# Mutating an antibody against a GNAT family N-acetyltransferase

The binder covers a mixed surface of its target: a greasy, partly positive helical patch, a neighboring group of acidic strand residues, and polar loops at the edge. The target is a GNAT family N-acetyltransferase from Rhodobacterales, and the sequence shown may be one domain of it. Enzymes of this family transfer an acetyl group from acetyl-CoA to their substrates. The binder is an antibody Fv with a heavy chain (HC) and a light chain (LC), each numbered sequentially from its first residue.

Target sequence: MAEIVVTDPTSLDAGKIGAILSEHVDMTEWHPRVHSRAEEIHFASRMIALGWVRVARLDGAVIGFLACDRHDIVALYIHSGAQRQGVGKTLMLDAKQSKAHLTAWSYAQNIQAQNFYQSEGFTEDHRTDGCQNDLKLPDIKYTWNHNT

Starting binder sequence: VH: DVQLQESGPSLVKPSQTLSLTCSVTGDSVAAIQLSWIRKFPGNRLEYMGYVQLMDRKDYNPSLKSRISITRDTSKNQYYLDLNSVTTEDTATYYCANLLENYWGQGTLVTVSA VL: DIVLTQSPATLSVTPGNSVSLSCRASQSIKKSLHWYQQKSHESPRLLIKAASTLESGIPSRFSGSGSGTDFTLSINSVETEDFGMYFCQQFYDLLVTFGGGTKLEIK

Structure prediction before any mutation:
């Protein structure tokens, strides 16, 4: 019985974090690949340096991460082999502990993410046709408030 | 060292689209978060918007219907398009990384008939 | 929007004297405020981070104080190179806003 632990990352975790992001892109049919794997590791390094990242570990291995800029969840991704084990809920609980509110965006085609945010007490704020994102895919803004 | 340099027209006619380029050296435009800020003749600064580190954009609500911010990783350039300009859009336009604190030199754009 | 109100709009000072510039926020922003200097024909230059932390390379005659809604930039013994515009900027919210500025000019 292994326990999921949320910790700060080290700079050495950038490769693992980038790999989780790259794997999500590769496995998601509707998600075009617009960035190289090397660029995605560079994203991870930059997010770590900005202090945005918390990682979920199982037996020392990075199995997911959440990046948050102030109140905005920039990224939340779980390793494919760790899906449905409460990793996302554990990362989200960690993020909620110090925040009065959070925001997040999900592509409209990402039903799994929408269901997750709804189950975590987020509500839909509005939708766009995607004109403001790089992929030009419809997206949805979600909000969560600690004390409604 | 990261350097930012704005370029584009210095004069634009009302109702046209203002298009500016920010050229980036010393880092990849795909891996940094850049913003557009403008300074009006009365010295008021206005944050216009940015492209978030990965793939999301956020715009000042006052500009949301007119603004587009994009980037081209192959040219390492960051762009601003502002549609339907009026003389009130006359300003010096800057690209900047507000998270890591570096600014371009700015470019003055005059909107005049 | 978080509104930042700077005062005075213009401050005339003889070099060697000390000055204080005010920035007031419309709601608490804790310490999420930067101070910038902008001289003619230059881009803004960060002076003070997070209300009170002096940026590397900025002279120690500059200092910042305050939290919540009231913030002060102080310049001890103003030098001729210090004349120009001074702006505060909040980063408490994702929608960044700037103060209207204070012009520091020679008396």
């Amino acid at each position: 019985m292994a326990e999921i632990v949320v910790t700060d990352p080290t700079s050495l975790d950038a490769g693992k974090i980038g790999a989780i992001l790259s794997e999500h892109v590769d496995m998601t049919e509707w998600h075009p690949r617009v960035h190289s794997r090397a660029e995605e590791i560079h994203f991870a390094s930059r997010m770590i340096a900005l202090g945005w990242v918390r990682v979920a570990r199982l037996d020392g291995a990075v199995i997911g991460f959440l990046a948050c800029d102030r109140h905005d969840i920039v990224a939340l991704y779980i390793h494919s082999g760790a899906q449905r084990q409460g990793v996302g809920k554990t990362l989200m609980l960690d993020a909620k502990q110090s925040k009065a509110h959070l925001t997040a965006w999900s592509y409209a085609q990402n039903i799994q993410a929408q269901n997750f945010y709804q189950s975590e007490g987020f509500t839909e704020d509005h939708r766009t046709d995607g004109c403001q994102n790089d992929l030009k895919l419809p997206d949805i803004k979600y909000t969560w408030n600690h004390n409604t | 060292d990261v350097q930012l340099q704005e370029s584009g027209p210095s004069l634009v006619k009302p109702s046209q689209t203002l298009s500016l380029t920010c050229s980036v050296t010393g880092d990849s435009v795909a891996a940094i978060q850049l913003s557009w800020i403008r300074k009006f003749p009365g010295n008021r600064l206005e944050y216009m918007g940015y492209v978030q580190l990965m793939d999301r954009k956020d715009y000042n609500p006052s500009l949301k219907s007119r603004i587009s911010i994009t980037r081209d990783t192959s040219k390492n350039q960051y762009y601003l398009d502002l549609n339907s300009v009026t003389t009130e859009d006359t300003a010096t336009y800057y690209c900047a990384n507000l998270l890591e604190n570096y600014w371009g030199q700015g470019t003055l754009v005059t909107v005049s008939a | 929007d978080i509104v930042l109100t700077q005062s005075p709009a213009t401050l005339s000072v003889t070099p060697g004297n000390s000055v204080s510039l005010s920035c007031r926020a419309s709601q608490s922003i804790k310490k999420s405020l930067h101070w910038y200097q902008q001289k003619s024909h230059e881009s803004p230059r960060l002076l003070i981070k997070a209300a009170s932390t002096l940026e590397s390379g900025i002279p120690s005659r500059f200092s910042g104080s305050g939290s919540g809604t009231d913030f002060t930039l102080s310049i001890n013994s103003v030098e001729t190179e210090d004349f120009g515009m001074y702006f505060c900027q909040q980063f408490y919210d994702l929608l960044v806003t700037f103060g209207g500025g204070t012009k520091l000019e020679i008396k």

Nothing here was tested at the bench: the structures, the contacts and every effect on binding come from computer models.

In the starting model, HC does most of the work. On the target's helices, HC Asp27 and HC Glu100 form salt bridges with target Arg46, HC Met54 packs against target Leu21 and Phe43, and HC Leu99 reaches target Leu50 and Trp52. Over the acidic strands, HC Gln52 hydrogen-bonds to target Asp72, and HC Arg56 pairs with target Asp139. At the loops, HC Lys57 meets target Gln132 and Asp134. LC adds a smaller contact around target Arg70 and Asp72. Each variant below changes the current lead, which at first is this starting design.

1. What happens when HC Gln52 to Phe puts an aromatic ring in CDR-H2, beside target Asp72 and Val74? Prediction: the variant scores below the current lead, so the starting design stays. Gln52 hydrogen-bonds to target Asp72 and packs on Val74; Phe52 packs on target Trp52 instead. Nearby, HC Leu53 leaves target Arg46 and Trp52 for Phe43, and HC Lys57 loses its backbone pairing with target Gln132. A likely reason is that Phe has no polar group with which to answer the acidic Asp72.

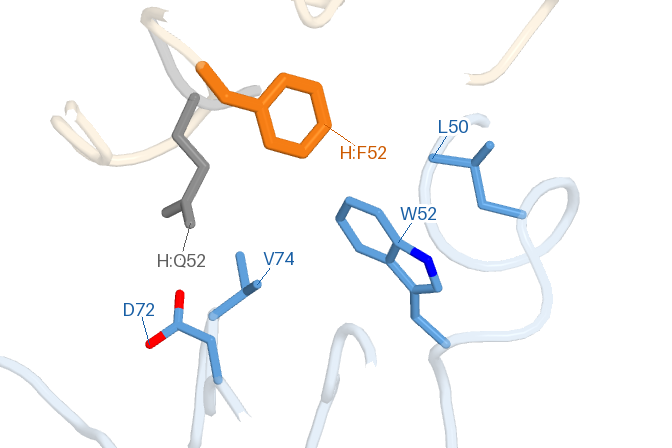
Close-up of HC Gln52 to Phe, with the old side chain gray, the new one orange and target residues Leu50, Trp52, Asp72 and Val74 blue. Only one of the repeated predictions is pictured each time, with dashes for its possible hydrogen bonds; the description keeps to bonds found in a majority of the models.

2. How does the lead respond to two mutations together, HC Ala30 to Ile in CDR-H1 and LC Phe91 to Leu in CDR-L3? Prediction: the pair is superior by the score and becomes the current lead. Ala30 hardly meets target Glu39 and Phe43, whereas Ile30 packs on both. On LC, Phe91 makes a backbone hydrogen bond to target Arg70, while Leu91 packs on that residue instead. The larger greasy side chain at HC 30 probably helps by covering more of the helix, but the two mutations are not separated.

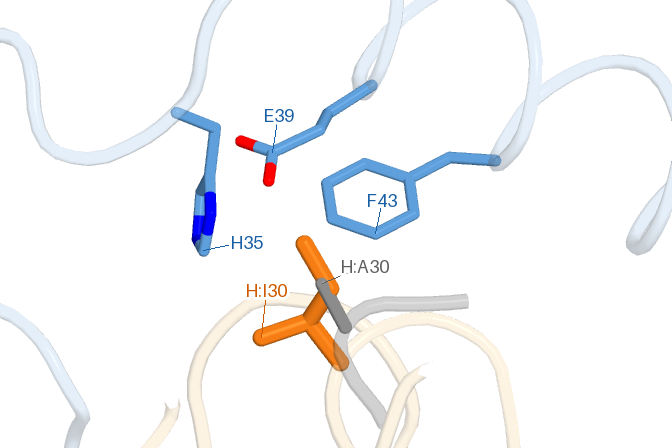
Close-up of HC Ala30 to Ile near target residues His35, Glu39 and Phe43.

3. Can CDR-H3 take a larger ring while CDR-L3 gives up a side chain, through HC Leu99 to Phe with LC Leu94 to Gly? Prediction: this variant is less likely to bind, by the model, and the lead is unchanged. Leu99 packs on target Leu50, but Phe99 turns up against target Arg70. LC Leu94 packs on target His71 and Asp72, contacts that Gly94 nearly gives up. LC Asp93 also trades its backbone bond to Arg70 for contacts with His71 and His101. Gly has no side chain to pack with, which may explain part of the loss; the share due to Phe99 is unknown.

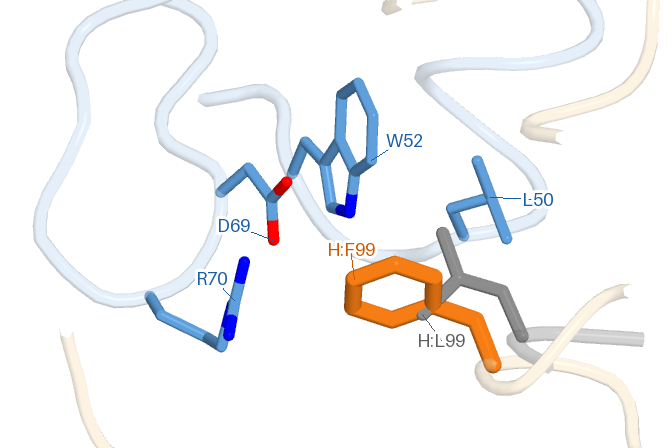
Close-up of HC Leu99 to Phe near target residues Leu50, Trp52, Asp69 and Arg70.

4. Does the hydroxyl of LC Tyr92, in CDR-L3, matter when the mutation is Tyr92 to Phe? Prediction: the variant scores level with the current lead, which is kept. Tyr92 makes only slight contact with target Arg70, and Phe92 only slight contact with Arg70 and His71. HC Asp27 gains a hydrogen bond to target His42. The two side chains differ by one hydroxyl, and no contact in the lead appears to depend on it.

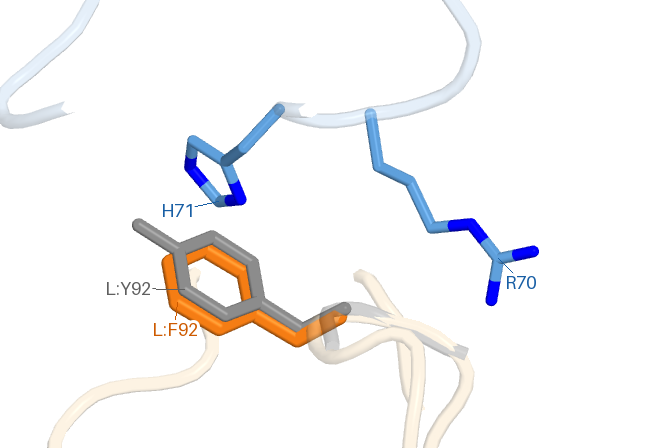
Close-up of LC Tyr92 to Phe near target residues Arg70 and His71.

5. Would two larger aromatic residues suit the center of the HC surface, with Gln33 to Trp in CDR-H1 and Gln52 to Tyr in CDR-H2? Prediction: the double variant is expected to bind more weakly, and the lead stands. Gln33 packs on target Trp52, while Trp33 only grazes target Asp69. Tyr52 exchanges the hydrogen bond to target Asp72 for one to Asp69 and packs on Val74. Elsewhere, HC Ala31 loses both its packing on target His42 and its backbone bond to Arg46. The added bulk may push the neighboring loop off the helix, though the variant does not show which mutation is responsible.

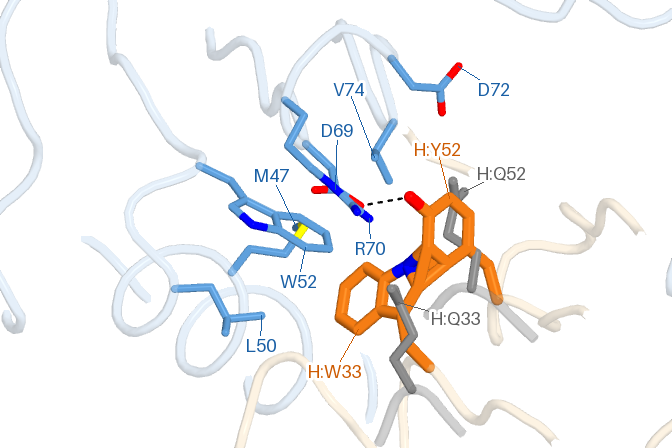
Close-up of HC Gln33 to Trp and HC Gln52 to Tyr, with target residues Met47, Leu50, Trp52, Asp69, Arg70, Asp72 and Val74.

6. What if negative charge is placed at two HC positions, with Arg56 to Glu in CDR-H2 and Leu99 to Asp in CDR-H3? Prediction: the variant is inferior by the score and is not carried forward. Arg56 forms a salt bridge with target Asp72 and packs on Trp105. Glu56 keeps the Trp105 contact but sits close to target Asp139, another negative charge. Asp99 still packs on target Leu50, as Leu99 does. Repulsion at position 56 is a reasonable suspect, although the mutations were modelled only together.

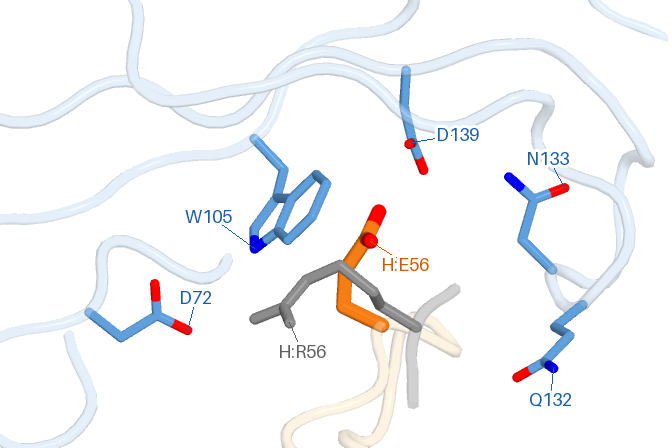
Close-up of HC Arg56 to Glu near target residues Asp72, Trp105, Gln132, Asn133 and Asp139.

7. What does a large aromatic side chain do at HC position 31, in CDR-H1, when Ala31 to Phe is the only mutation? Prediction: the variant is more likely to bind, by the model, and it becomes the current lead. Ala31 packs on target His42 and makes a backbone hydrogen bond to Arg46. Phe31 keeps that bond and packs on Glu39, His42, Phe43 and Arg46. The wider ring probably helps by covering more of the helix than a methyl group can.

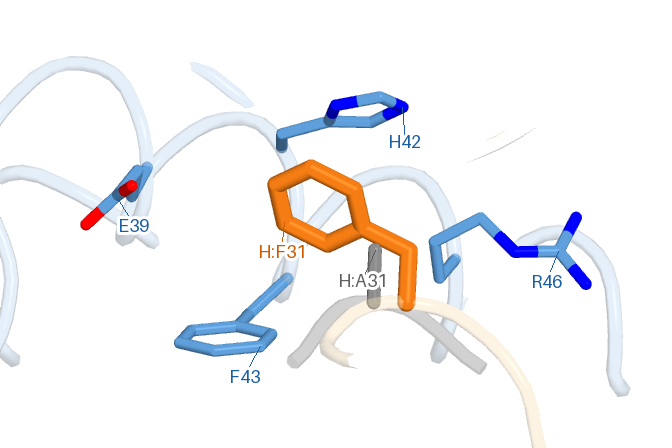
Close-up of HC Ala31 to Phe near target residues Glu39, His42, Phe43 and Arg46.

8. Can HC Leu53, in CDR-H2, become Phe while LC Tyr92 becomes Thr? Prediction: the pair scores far below the current lead, which stays in place. Leu53 packs on target Phe43, Arg46 and Trp52. Phe53 keeps Phe43 and Trp52, adds Met47 and Leu50, and leaves Arg46. HC Phe31 also loses its packing on Arg46, and HC Gln52 its bond to target Asp72. LC Thr92 gains a backbone bond to target His71. Phe may be too large for this spot, but the contacts do not fully account for so large a drop.

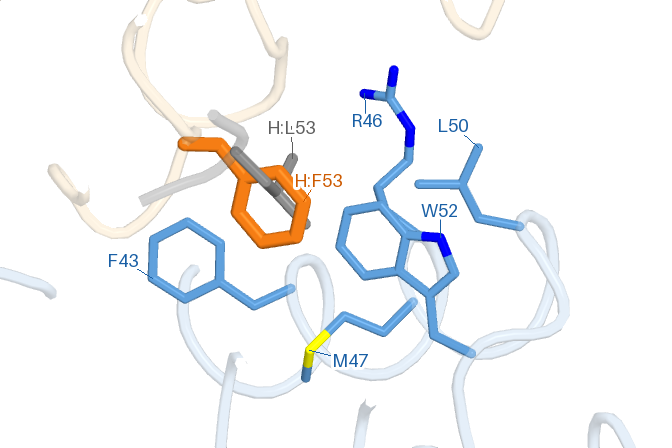
Close-up of HC Leu53 to Phe near target residues Phe43, Arg46, Met47, Leu50 and Trp52.

9. What follows from adding a polar ring and trimming a greasy side chain, with HC Ile30 to Tyr and HC Leu53 to Ala? Prediction: the variant is predicted to bind more weakly, and the lead remains. Ile30 packs on target Glu39; Tyr30 instead hydrogen-bonds to target His35 and packs on His35 and Asp134. Ala53 keeps Phe43 but loses Arg46 and Trp52. HC Phe31 lets go of Arg46 entirely. The smaller side chain at position 53 leaves less greasy surface for packing, a plausible cause that this pair cannot isolate.

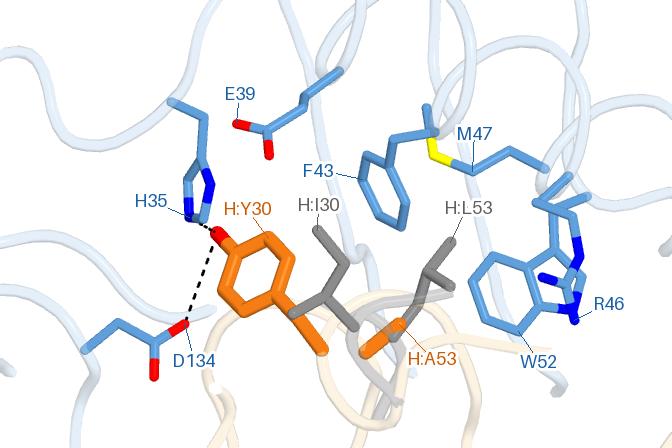
Close-up of HC Ile30 to Tyr and HC Leu53 to Ala, with target residues His35, Glu39, Phe43, Arg46, Met47, Trp52 and Asp134.

10. Are two CDR-H2 tyrosines replaceable, with HC Tyr50 to His and HC Tyr59 to Trp? Prediction: there is no real change in score, and the lead is retained. Tyr50 hydrogen-bonds to target Asp69, while His50 has no steady contact. Trp59 packs on target Gln132 just as Tyr59 does. HC Gln33 and Gln52 gain hydrogen bonds to Asp69, but HC Arg56 loses its salt bridge with Asp139. These gains and losses may roughly cancel.

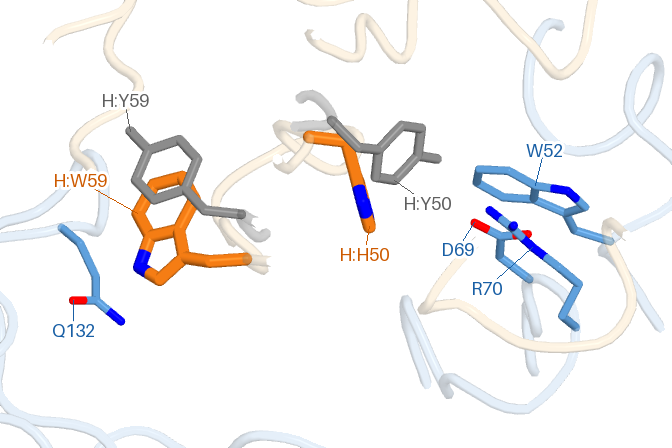
Close-up of HC Tyr50 to His and HC Tyr59 to Trp, with target residues Trp52, Asp69, Arg70 and Gln132.

11. Does HC Asp27, at the edge of CDR-H1, need its charge, or will Asp27 to Tyr serve as well? Prediction: the variant ranks about even with the current lead, which is kept. In this lead Asp27 has no steady target contact. Tyr27 hydrogen-bonds to target His42 and packs on Arg46, while HC Tyr50 loses its bond to Asp69 and HC Met54 its packing on Met47. Here too, new contacts may be offset by lost ones.

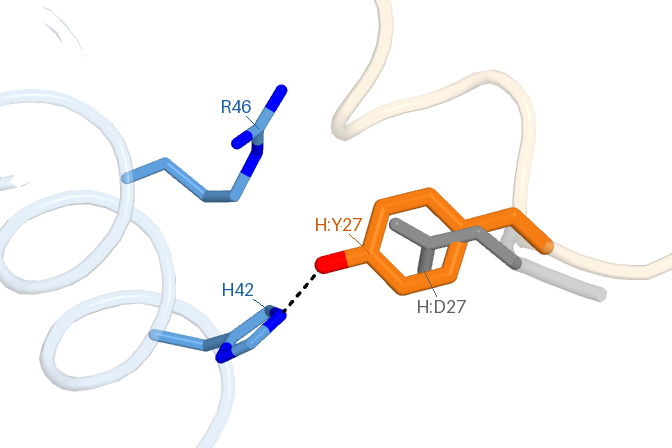
Close-up of HC Asp27 to Tyr near target residues His42 and Arg46.

12. What if a greasy CDR-H2 side chain becomes charged, HC Met54 to Glu, alongside LC Leu94 to Tyr? Prediction: the variant falls below the current lead by the score and is dropped. Met54 packs on target Phe43 and Met47; Glu54 makes only faint contacts near Tyr107 and the Gln132 to Asp134 loop. LC Leu94 packs on target Arg70, His71 and Asp72, but Tyr94 just brushes His71. A charged group is a poor match for the greasy pair Phe43 and Met47, which may contribute, though the LC mutation may too.

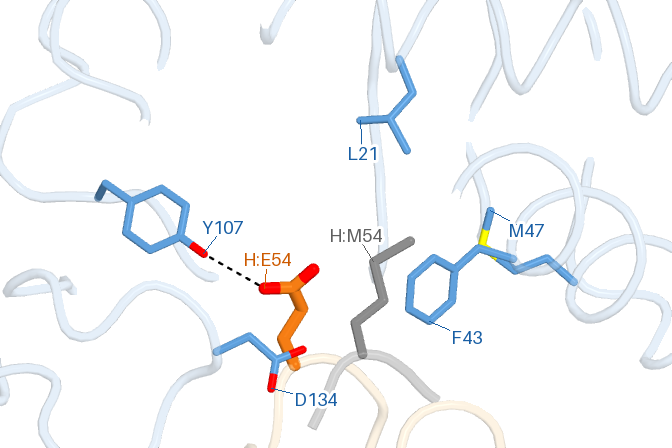
Close-up of HC Met54 to Glu near target residues Leu21, Phe43, Met47, Tyr107 and Asp134.

13. How does HC Leu53 to Ala fare when paired with LC Leu91 to Thr? Prediction: the variant is far less likely to bind, by the model, and the lead is unchanged. Leu53 packs on target Phe43, Arg46 and Trp52, and Ala53 retains only slight contact with Phe43 and Asp134. HC Phe31 loses Arg46, HC Met54 loses Met47, and HC Arg56 loses its salt bridge with Asp139. LC position 91 makes little contact before or after. The loss of greasy surface at HC 53 is the likelier cause, but it is not proven by this pair.

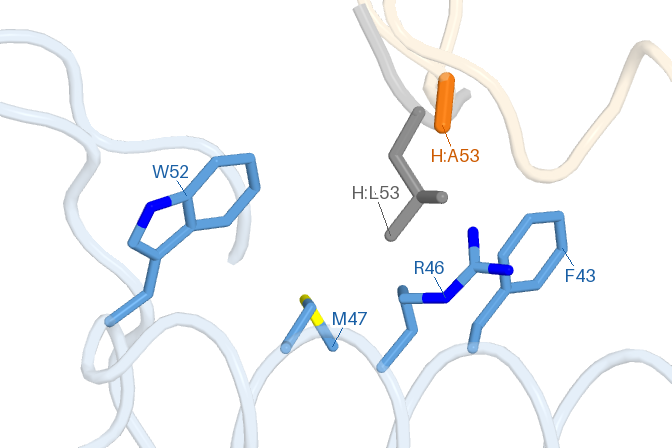
Close-up of HC Leu53 to Ala near target residues Phe43, Arg46, Met47 and Trp52.

14. Can CDR-H2 exchange two charged residues for greasy ones, HC Lys57 to Ile and HC Asp58 to Phe? Prediction: the double variant is predicted to bind more tightly and becomes the current lead. Lys57 pairs backbone to backbone with target Gln132, but its positive charge lies close to target Lys136. Ile57 keeps the backbone pairing without that charge. Asp58 has no steady contact, and Phe58 only lightly meets Asp72, Trp105 and Gln132. Relief of the like-charge clash is a plausible reason, with the contribution of Phe58 unresolved.

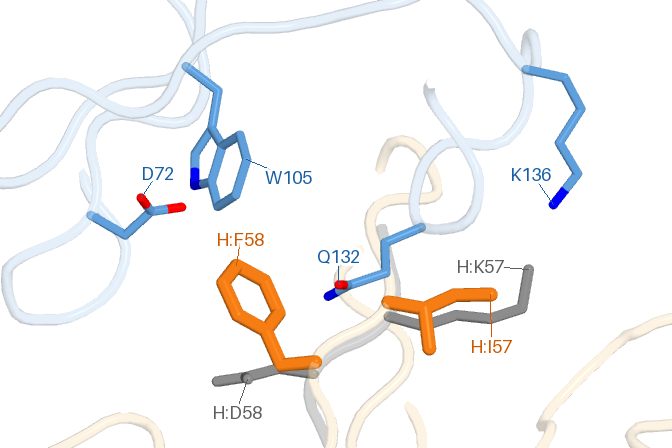
Close-up of HC Lys57 to Ile and HC Asp58 to Phe, with target residues Asp72, Trp105, Gln132 and Lys136.

The last lead is the overall best, and it scores far above the starting design. It carries HC Ala30 to Ile, Ala31 to Phe, Lys57 to Ile and Asp58 to Phe, plus LC Phe91 to Leu.

Final binder sequence: VH: DVQLQESGPSLVKPSQTLSLTCSVTGDSVIFIQLSWIRKFPGNRLEYMGYVQLMDRIFYNPSLKSRISITRDTSKNQYYLDLNSVTTEDTATYYCANLLENYWGQGTLVTVSA VL: DIVLTQSPATLSVTPGNSVSLSCRASQSIKKSLHWYQQKSHESPRLLIKAASTLESGIPSRFSGSGSGTDFTLSINSVETEDFGMYFCQQLYDLLVTFGGGTKLEIK

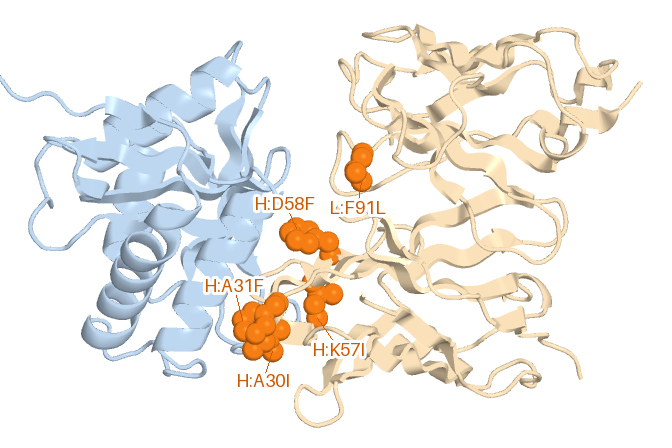
The whole final complex, target pale blue and binder pale orange, with the side chains that differ from the start as orange spheres.

What does this target want from a binder? The predictions favor a greasy HC surface over the helix that holds Phe43 and Arg46. Phe at HC 31 has the clearest support, because it was modelled alone. Ile at HC 30 fits the same pattern, but it arrived with an LC mutation. Leu suits HC 53: both smaller Ala and larger Phe scored worse, always in pairs. HC 54 seems to want a greasy side chain rather than a charged one, again judged from a pair.

Over the acidic strands, the predictions favor polar or positive groups. Gln at HC 52 is better supported than Phe, which lost when modelled alone; Tyr lost only in company. Arg at HC 56 can pair with target Asp72 or Asp139, so a negative charge there is best avoided. Near target Lys136, Ile at HC 57 looks preferable to Lys, provided the backbone pairing with Gln132 is kept. Leu remains the favored choice at HC 99 and LC 94, though every alternative there came in a pair. HC 27 and LC 92 appear more forgiving: Tyr and Phe, respectively, made no real difference on their own.